The target is a DUF5615 domain-containing protein from the Bacteroidota/Chlorobiota group.

Target sequence: MKILLDENLPKKLKADFGTEHEVKTVRDMGWLGKKNGEILGLIVFNGFDYFVTIDKNLRFQQNLDRIELKIFLLLAKNNRRETLQVLVEKIKERIQEGNLQKLNEIS

Starting nanobody binder: QVQLVESGGGLVQAGGSLRLSCAASGYTSNFFLLGWFRQAPGKEREGVAAMLILSGEELYADSVKGRFTISRDKGKNTVYLQMDSLKPEDTATYYCAAFEVNPGGSFYLHWGQGTQVTVSS

All structures and outcomes here are computed predictions, and none has been confirmed by experiment.

## Round 1

Is the binder's F32R/L33N variant worth pursuing?

Result: No, it is predicted to bind far worse. In the starting binder, CDR1 residues Phe32 and Leu33 cover target Gly37 and Gly41, and the variant finds no reliable placement. Glycines leave the helix backbone exposed, a surface that probably suits nonpolar partners. The starting design remains the current lead.

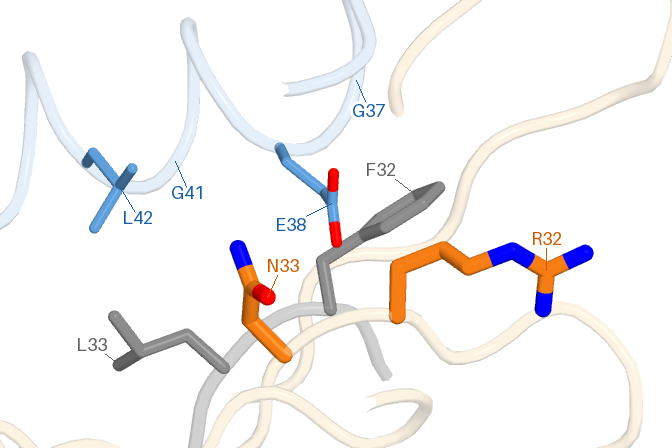
F32R and L33N near target Gly37 and Gly41, with old side chains gray, new ones orange and target residues blue. Dashes in these pictures mark polar contacts in a single prediction; the text counts only contacts that most of the models share.

## Round 2

Is L33F/F99V an upgrade or a downgrade?

Result: A predicted upgrade, and both mutations carry forward. Binder Phe33 keeps target Gly41 and adds Phe45, a plausible aromatic pairing. In CDR3, the smaller Val99 keeps target Leu40 and trades Gly41 and Ile67 for Gly37. The binder shifts, gaining contacts at target Lys34 and Lys35 while losing others at Asn63 and Arg66.

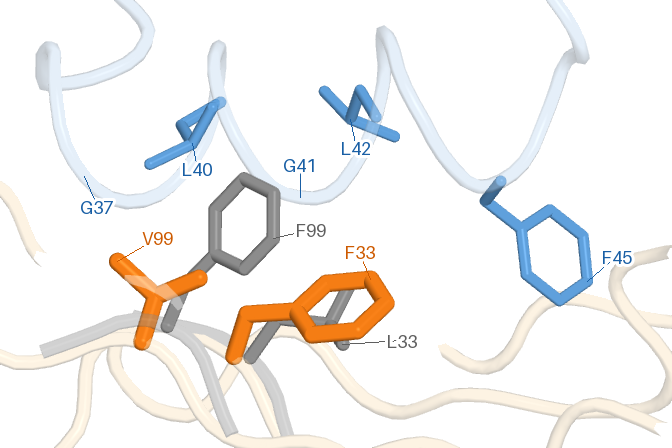
L33F and F99V near target Gly37, Leu40, Gly41 and Phe45, with the old binder overlaid on the new pose.

## Round 3

What is the verdict on Y108F?

Result: Neutral in the prediction, so Tyr108 stays. Either ring at this CDR3 position rests against target Gln61 and Gln62, and phenylalanine also reaches Asn63. The hydroxyl seems dispensable in this pose.

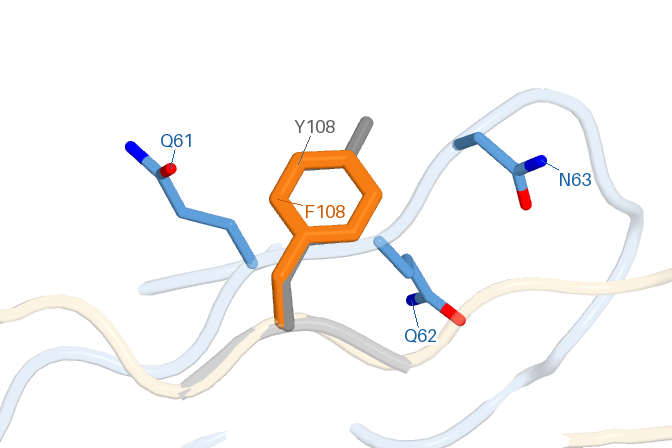
Y108F beside target Gln61, Gln62 and Asn63.

## Round 4

Does S55D/F107L help or hurt?

Result: Neither, as modelled, and the pair is dropped. In CDR2, Asp55 forms a salt bridge with target Lys34 but puts negative charge near Glu38, which serine only grazed. In CDR3, Leu107 exchanges phenylalanine's backbone hydrogen bonding with target Arg59 and Gln61 for bonding with Asn63. Gains and losses may cancel.

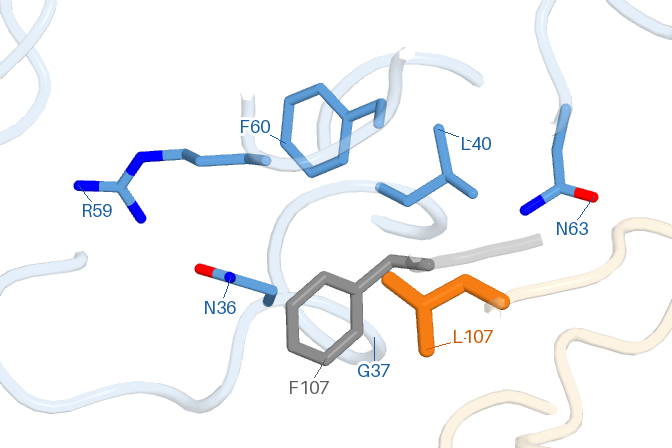
F107L among target Asn36, Leu40, Phe60 and Asn63.

## Round 5

Does V99R/F107S enhance binding?

Result: No, predicted binding falls sharply, and no dependable pose emerges. In the current lead, Val99 and Phe107 together cover target Asn36, Gly37, Leu40 and Phe60. Adding a long charged side chain while removing a ring probably spoils this largely nonpolar fit.

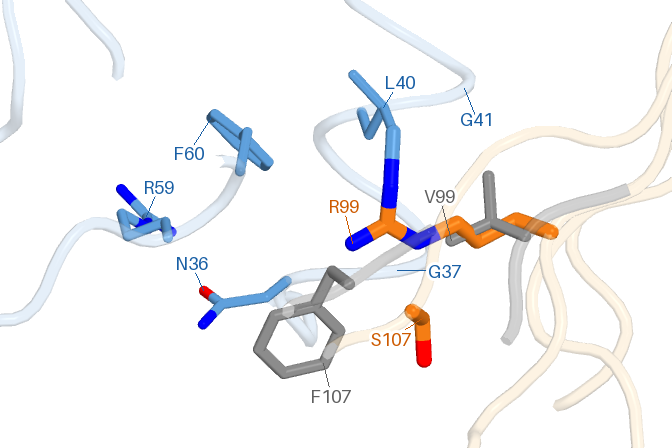
V99R and F107S near target Gly37, Leu40 and Phe60.

## Round 6

Is L52W worth pursuing?

Result: No, it is expected to bind much worse. Leu52 in CDR2 nestles against target Lys34, Glu38 and Leu42. Tryptophan swaps Lys34 for Gly41 and the binder moves, so its Phe32 and Leu54 lose target Lys35, and Leu54 also loses Glu38. The indole is probably too bulky for this spot.

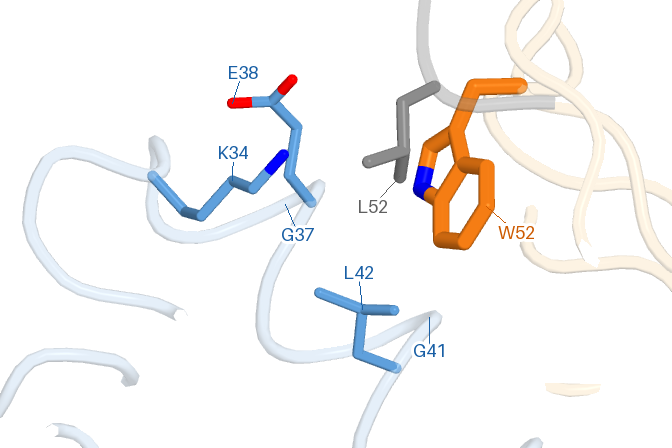
L52W beside target Lys34, Glu38, Gly41 and Leu42.

## Round 7

Is V99I/S106L an upgrade or a downgrade?

Result: A predicted downgrade. Binder Ile99 keeps target Leu40 but loses Gly37, while CDR3 position 106 moves from target Gln61 to Gln62. Neighbouring binder Phe107 loses its backbone hydrogen bonds to target Arg59 and Gln61, suggesting that one or both larger side chains displace the loop.

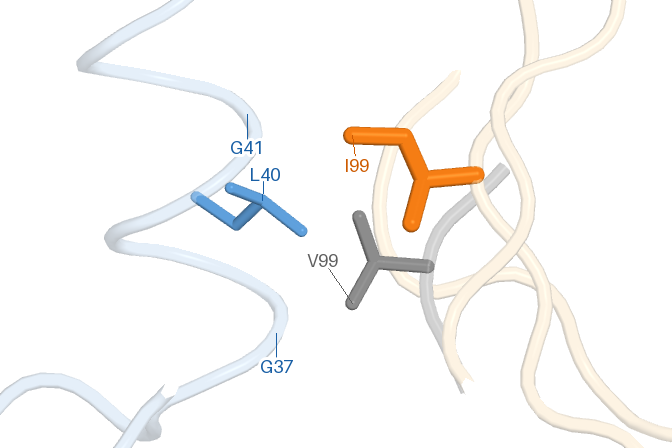
V99I near target Gly37, Leu40 and Gly41.

## Round 8

What is the verdict on L54G/Y108F?

Result: The computed effect is neutral, and neither mutation is kept. In CDR2, Leu54 leans on target Lys35 and Glu38, whereas glycine only brushes Glu38. Binder Phe108 again adds target Asn63. Since Y108F alone is neutral, the leucine probably contributes little.

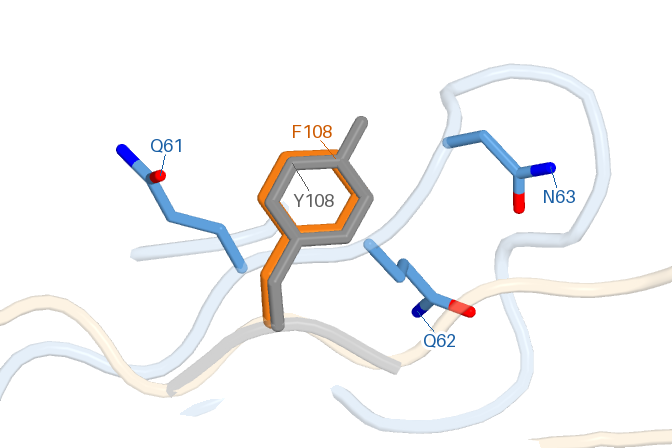
Y108F near target Gln61, Gln62 and Asn63.

## Round 9

Does L54R/F107P help or hurt?

Result: It helps predicted binding and becomes the current lead. Binder Pro107 keeps target Asn36 and Phe60, trades Gly37 for Leu40, and moves its backbone hydrogen bonding from Arg59 and Gln61 to Asn63. Binder Arg54 lies against target Lys35 despite their shared charge. Proline may stiffen CDR3 in a useful shape, but neither mutation is tested alone.

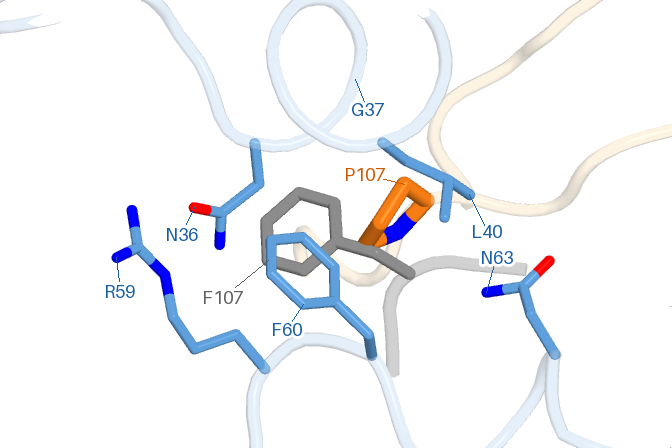
F107P among target Asn36, Leu40, Phe60 and Asn63.

## Round 10

Does A50K/L109W enhance binding?

Result: No, modelled binding is greatly reduced, and the binder's placement becomes uncertain. In the current lead, Ala50 in CDR2 meets target Phe45, while Leu109 in CDR3 touches target Val44 and Ile67. A buried lysine, an oversized tryptophan or both could disrupt these hydrophobic contacts.

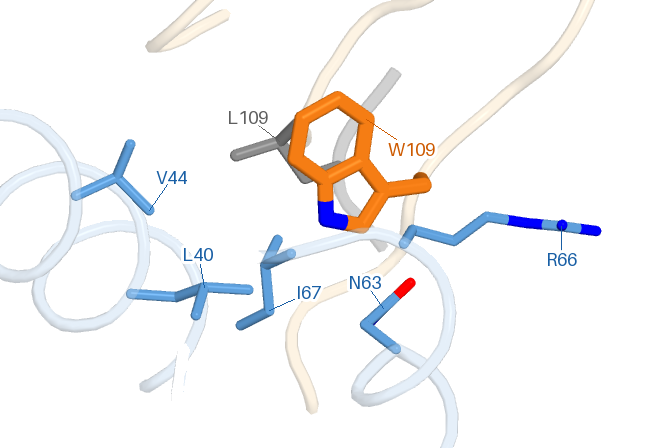
L109W near target Val44, Asn63 and Ile67.

## Round 11

Is F33A worth pursuing?

Result: No, predicted binding is far weaker, with no convincing complex. Binder Phe33 spans target Gly41 and Phe45, and a methyl group probably leaves a gap that the target's glycine has no side chain to fill.

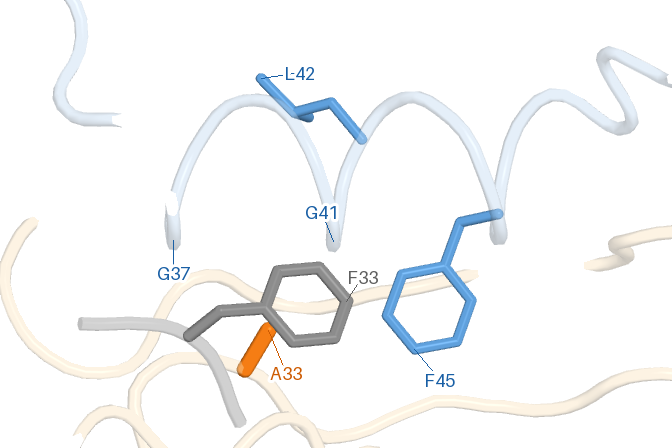
F33A opposite target Gly41 and Phe45.

## Round 12

Is F33Y/L59V an upgrade or a downgrade?

Result: A downgrade, as computed. Binder Tyr33 keeps target Gly41 but loses Phe45, and shortening Leu59 in CDR2 keeps target Phe45 but loses Leu42. Either the added hydroxyl or the shorter reach could loosen the fit on this nonpolar patch.

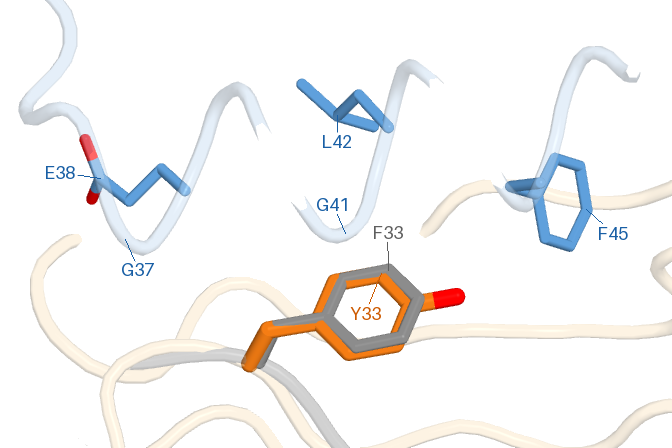
F33Y near target Gly41, Leu42 and Phe45.

## Round 13

What is the verdict on L109I?

Result: Beneficial in the prediction, so it joins the current lead. Binder Ile109 gives up target Val44 but retains Ile67 and the backbone hydrogen bond to Asn63. It also settles against target Asn63 and Arg66 and gains a backbone hydrogen bond to Arg66. Branching closer to the backbone may seat the loop better here.

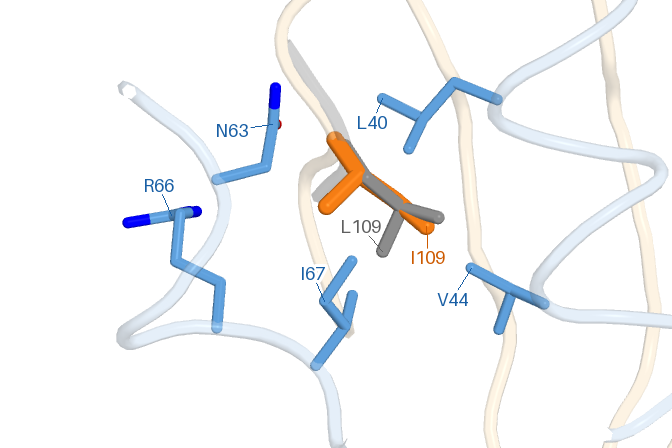
L109I among target Val44, Asn63, Arg66 and Ile67.

## Round 14

Does P107L/I109A help or hurt?

Result: It hurts predicted binding badly. Binder Leu107 preserves proline's packing but loses the hydrogen bond to target Asn63. Binder Ala109 only skims target Asn63 and Ile67, and binder Tyr108 lets go of target Arg66. CDR3 appears to lose its anchorage, though the two mutations' shares cannot be separated.

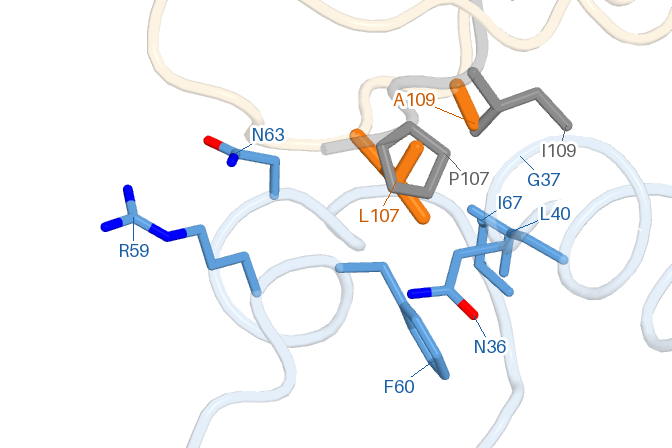
P107L and I109A near target Leu40, Phe60, Asn63 and Ile67.

## Round 15

Does V101T enhance binding?

Result: No, expected binding is essentially unaltered, and valine stays. Val101 in CDR3 scarcely reaches target Gly37, and threonine makes no lasting contact, so there seems to be little to gain or lose.

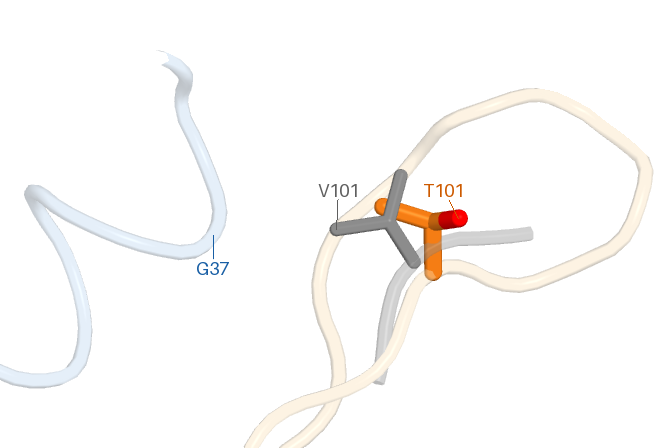
V101T near target Gly37.

## Round 16

Is F33L, a return to the starting residue, worth pursuing?

Result: No, it is predicted to bind far worse. Binder Leu33 reaches target Gly41 but not Phe45. The losses spread, as binder Leu52, Val99 and Ile109 give up interactions with target Lys34, Leu40 and Asn63, respectively. This single mutation suggests that the ring positions much of the interface.

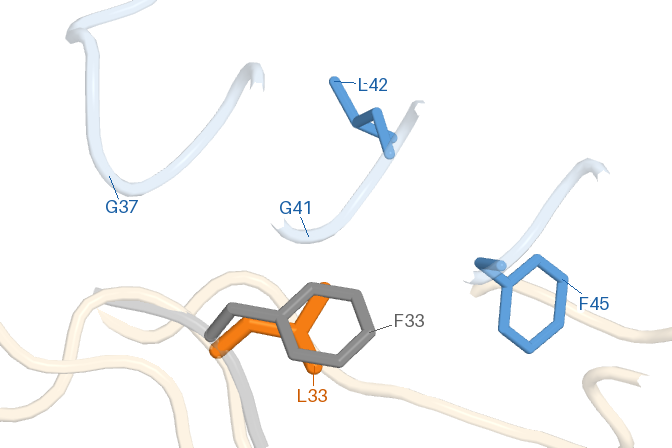
F33L opposite target Gly41 and Phe45.

## Round 17

Is S106T/P107F an upgrade or a downgrade?

Result: A modelled downgrade. Binder Ser106 only grazes target Gln62, whereas threonine meets Arg59 and Gln61, and binder Phe107 restores backbone hydrogen bonds to that pair. However, binder Tyr108 loses target Arg66, and binder Ile109 loses its hydrogen bond to target Asn63. The lost interactions may be the more valuable ones.

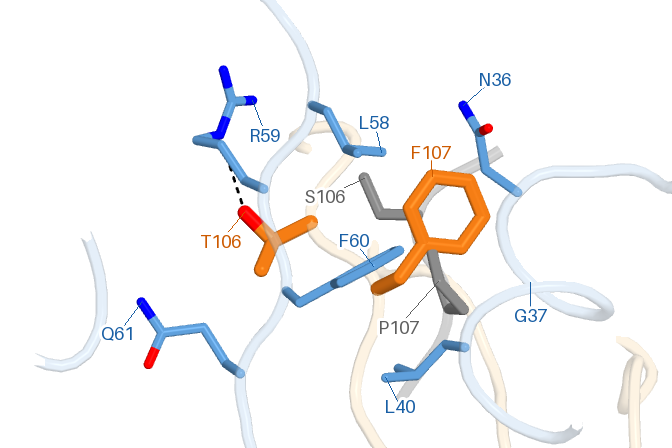
S106T and P107F near target Arg59, Phe60 and Gln61.

## Round 18

What is the verdict on F33H/L52Q?

Result: Strongly detrimental in the prediction. Binder His33 hydrogen bonds to the backbone of target Glu38 but loses Phe45, while binder Gln52 hydrogen bonds to target Lys34 but loses Leu42. Binder Val99 and Pro107 also part from target Leu40 and Phe60, respectively. The new polar bonds apparently cannot replace the hydrophobic packing.

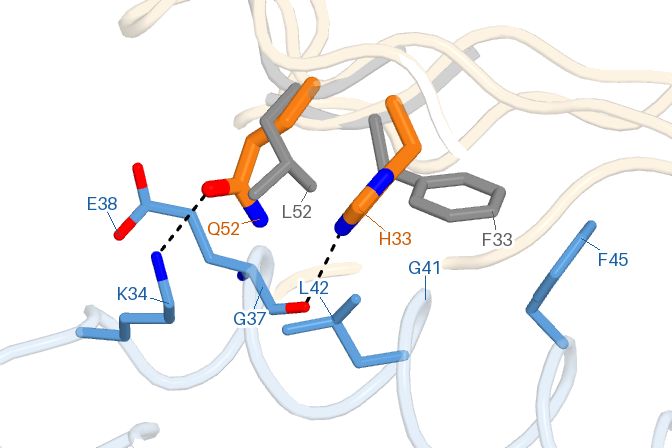
F33H and L52Q near target Lys34, Glu38, Leu42 and Phe45.

## Round 19

Does G105N help or hurt?

Result: Neither, as computed, so glycine stays. Either residue at this CDR3 position makes only glancing contact with target Asn36, suggesting that it sits at the rim of the interface.

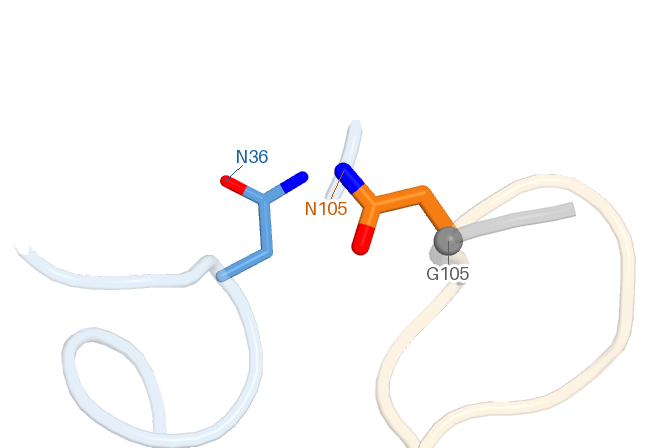
G105N near target Asn36.

## What this target wants

The best design is the lead from round 13, which carries L33F, L54R, F99V, F107P and L109I. It is predicted to bind far better than the start, with a confidently modelled interface.

Final sequence: QVQLVESGGGLVQAGGSLRLSCAASGYTSNFFFLGWFRQAPGKEREGVAAMLIRSGEELYADSVKGRFTISRDKGKNTVYLQMDSLKPEDTATYYCAAVEVNPGGSPYIHWGQGTQVTVSS

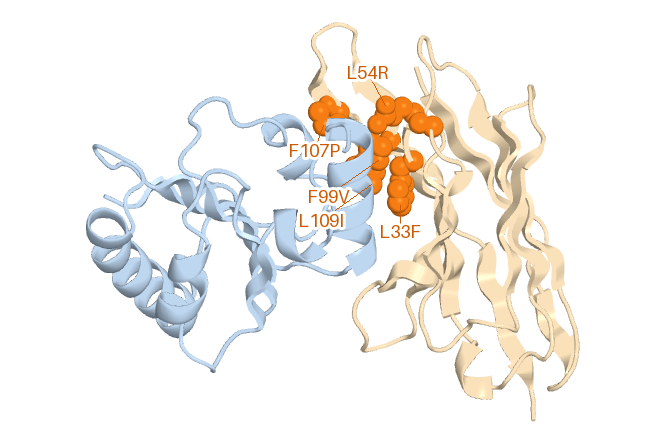
The final complex, with the target pale blue, the binder pale orange and side chains that differ from the start as orange spheres.

The predictions favor a close-fitting nonpolar surface over the target helix from Asn36 to Phe45. The clearest preference is for phenylalanine at binder position 33, spanning target Gly41 and Phe45. Binder Phe37, Ala50 and Leu59 also surround target Phe45, while binder Phe32, Leu52 and the compact Val99 cover the earlier turns of the helix.

In CDR3, they favor isoleucine at 109 and, less certainly, proline at 107. These residues combine nonpolar packing with backbone hydrogen bonds to target Asn63 and, for Ile109, Arg66. Charge is accommodated at the edge, where binder Glu57 and Arg54 form salt bridges with target Lys34 and Glu38 in the final model.

The predictions argue against shrinking binder Phe33 or placing tryptophan at 52. Paired mutations also caution against putting charged or polar side chains into the nonpolar core, or making position 109 much larger or smaller. The changes tried at binder positions 101, 105 and 108 offer no predicted gain.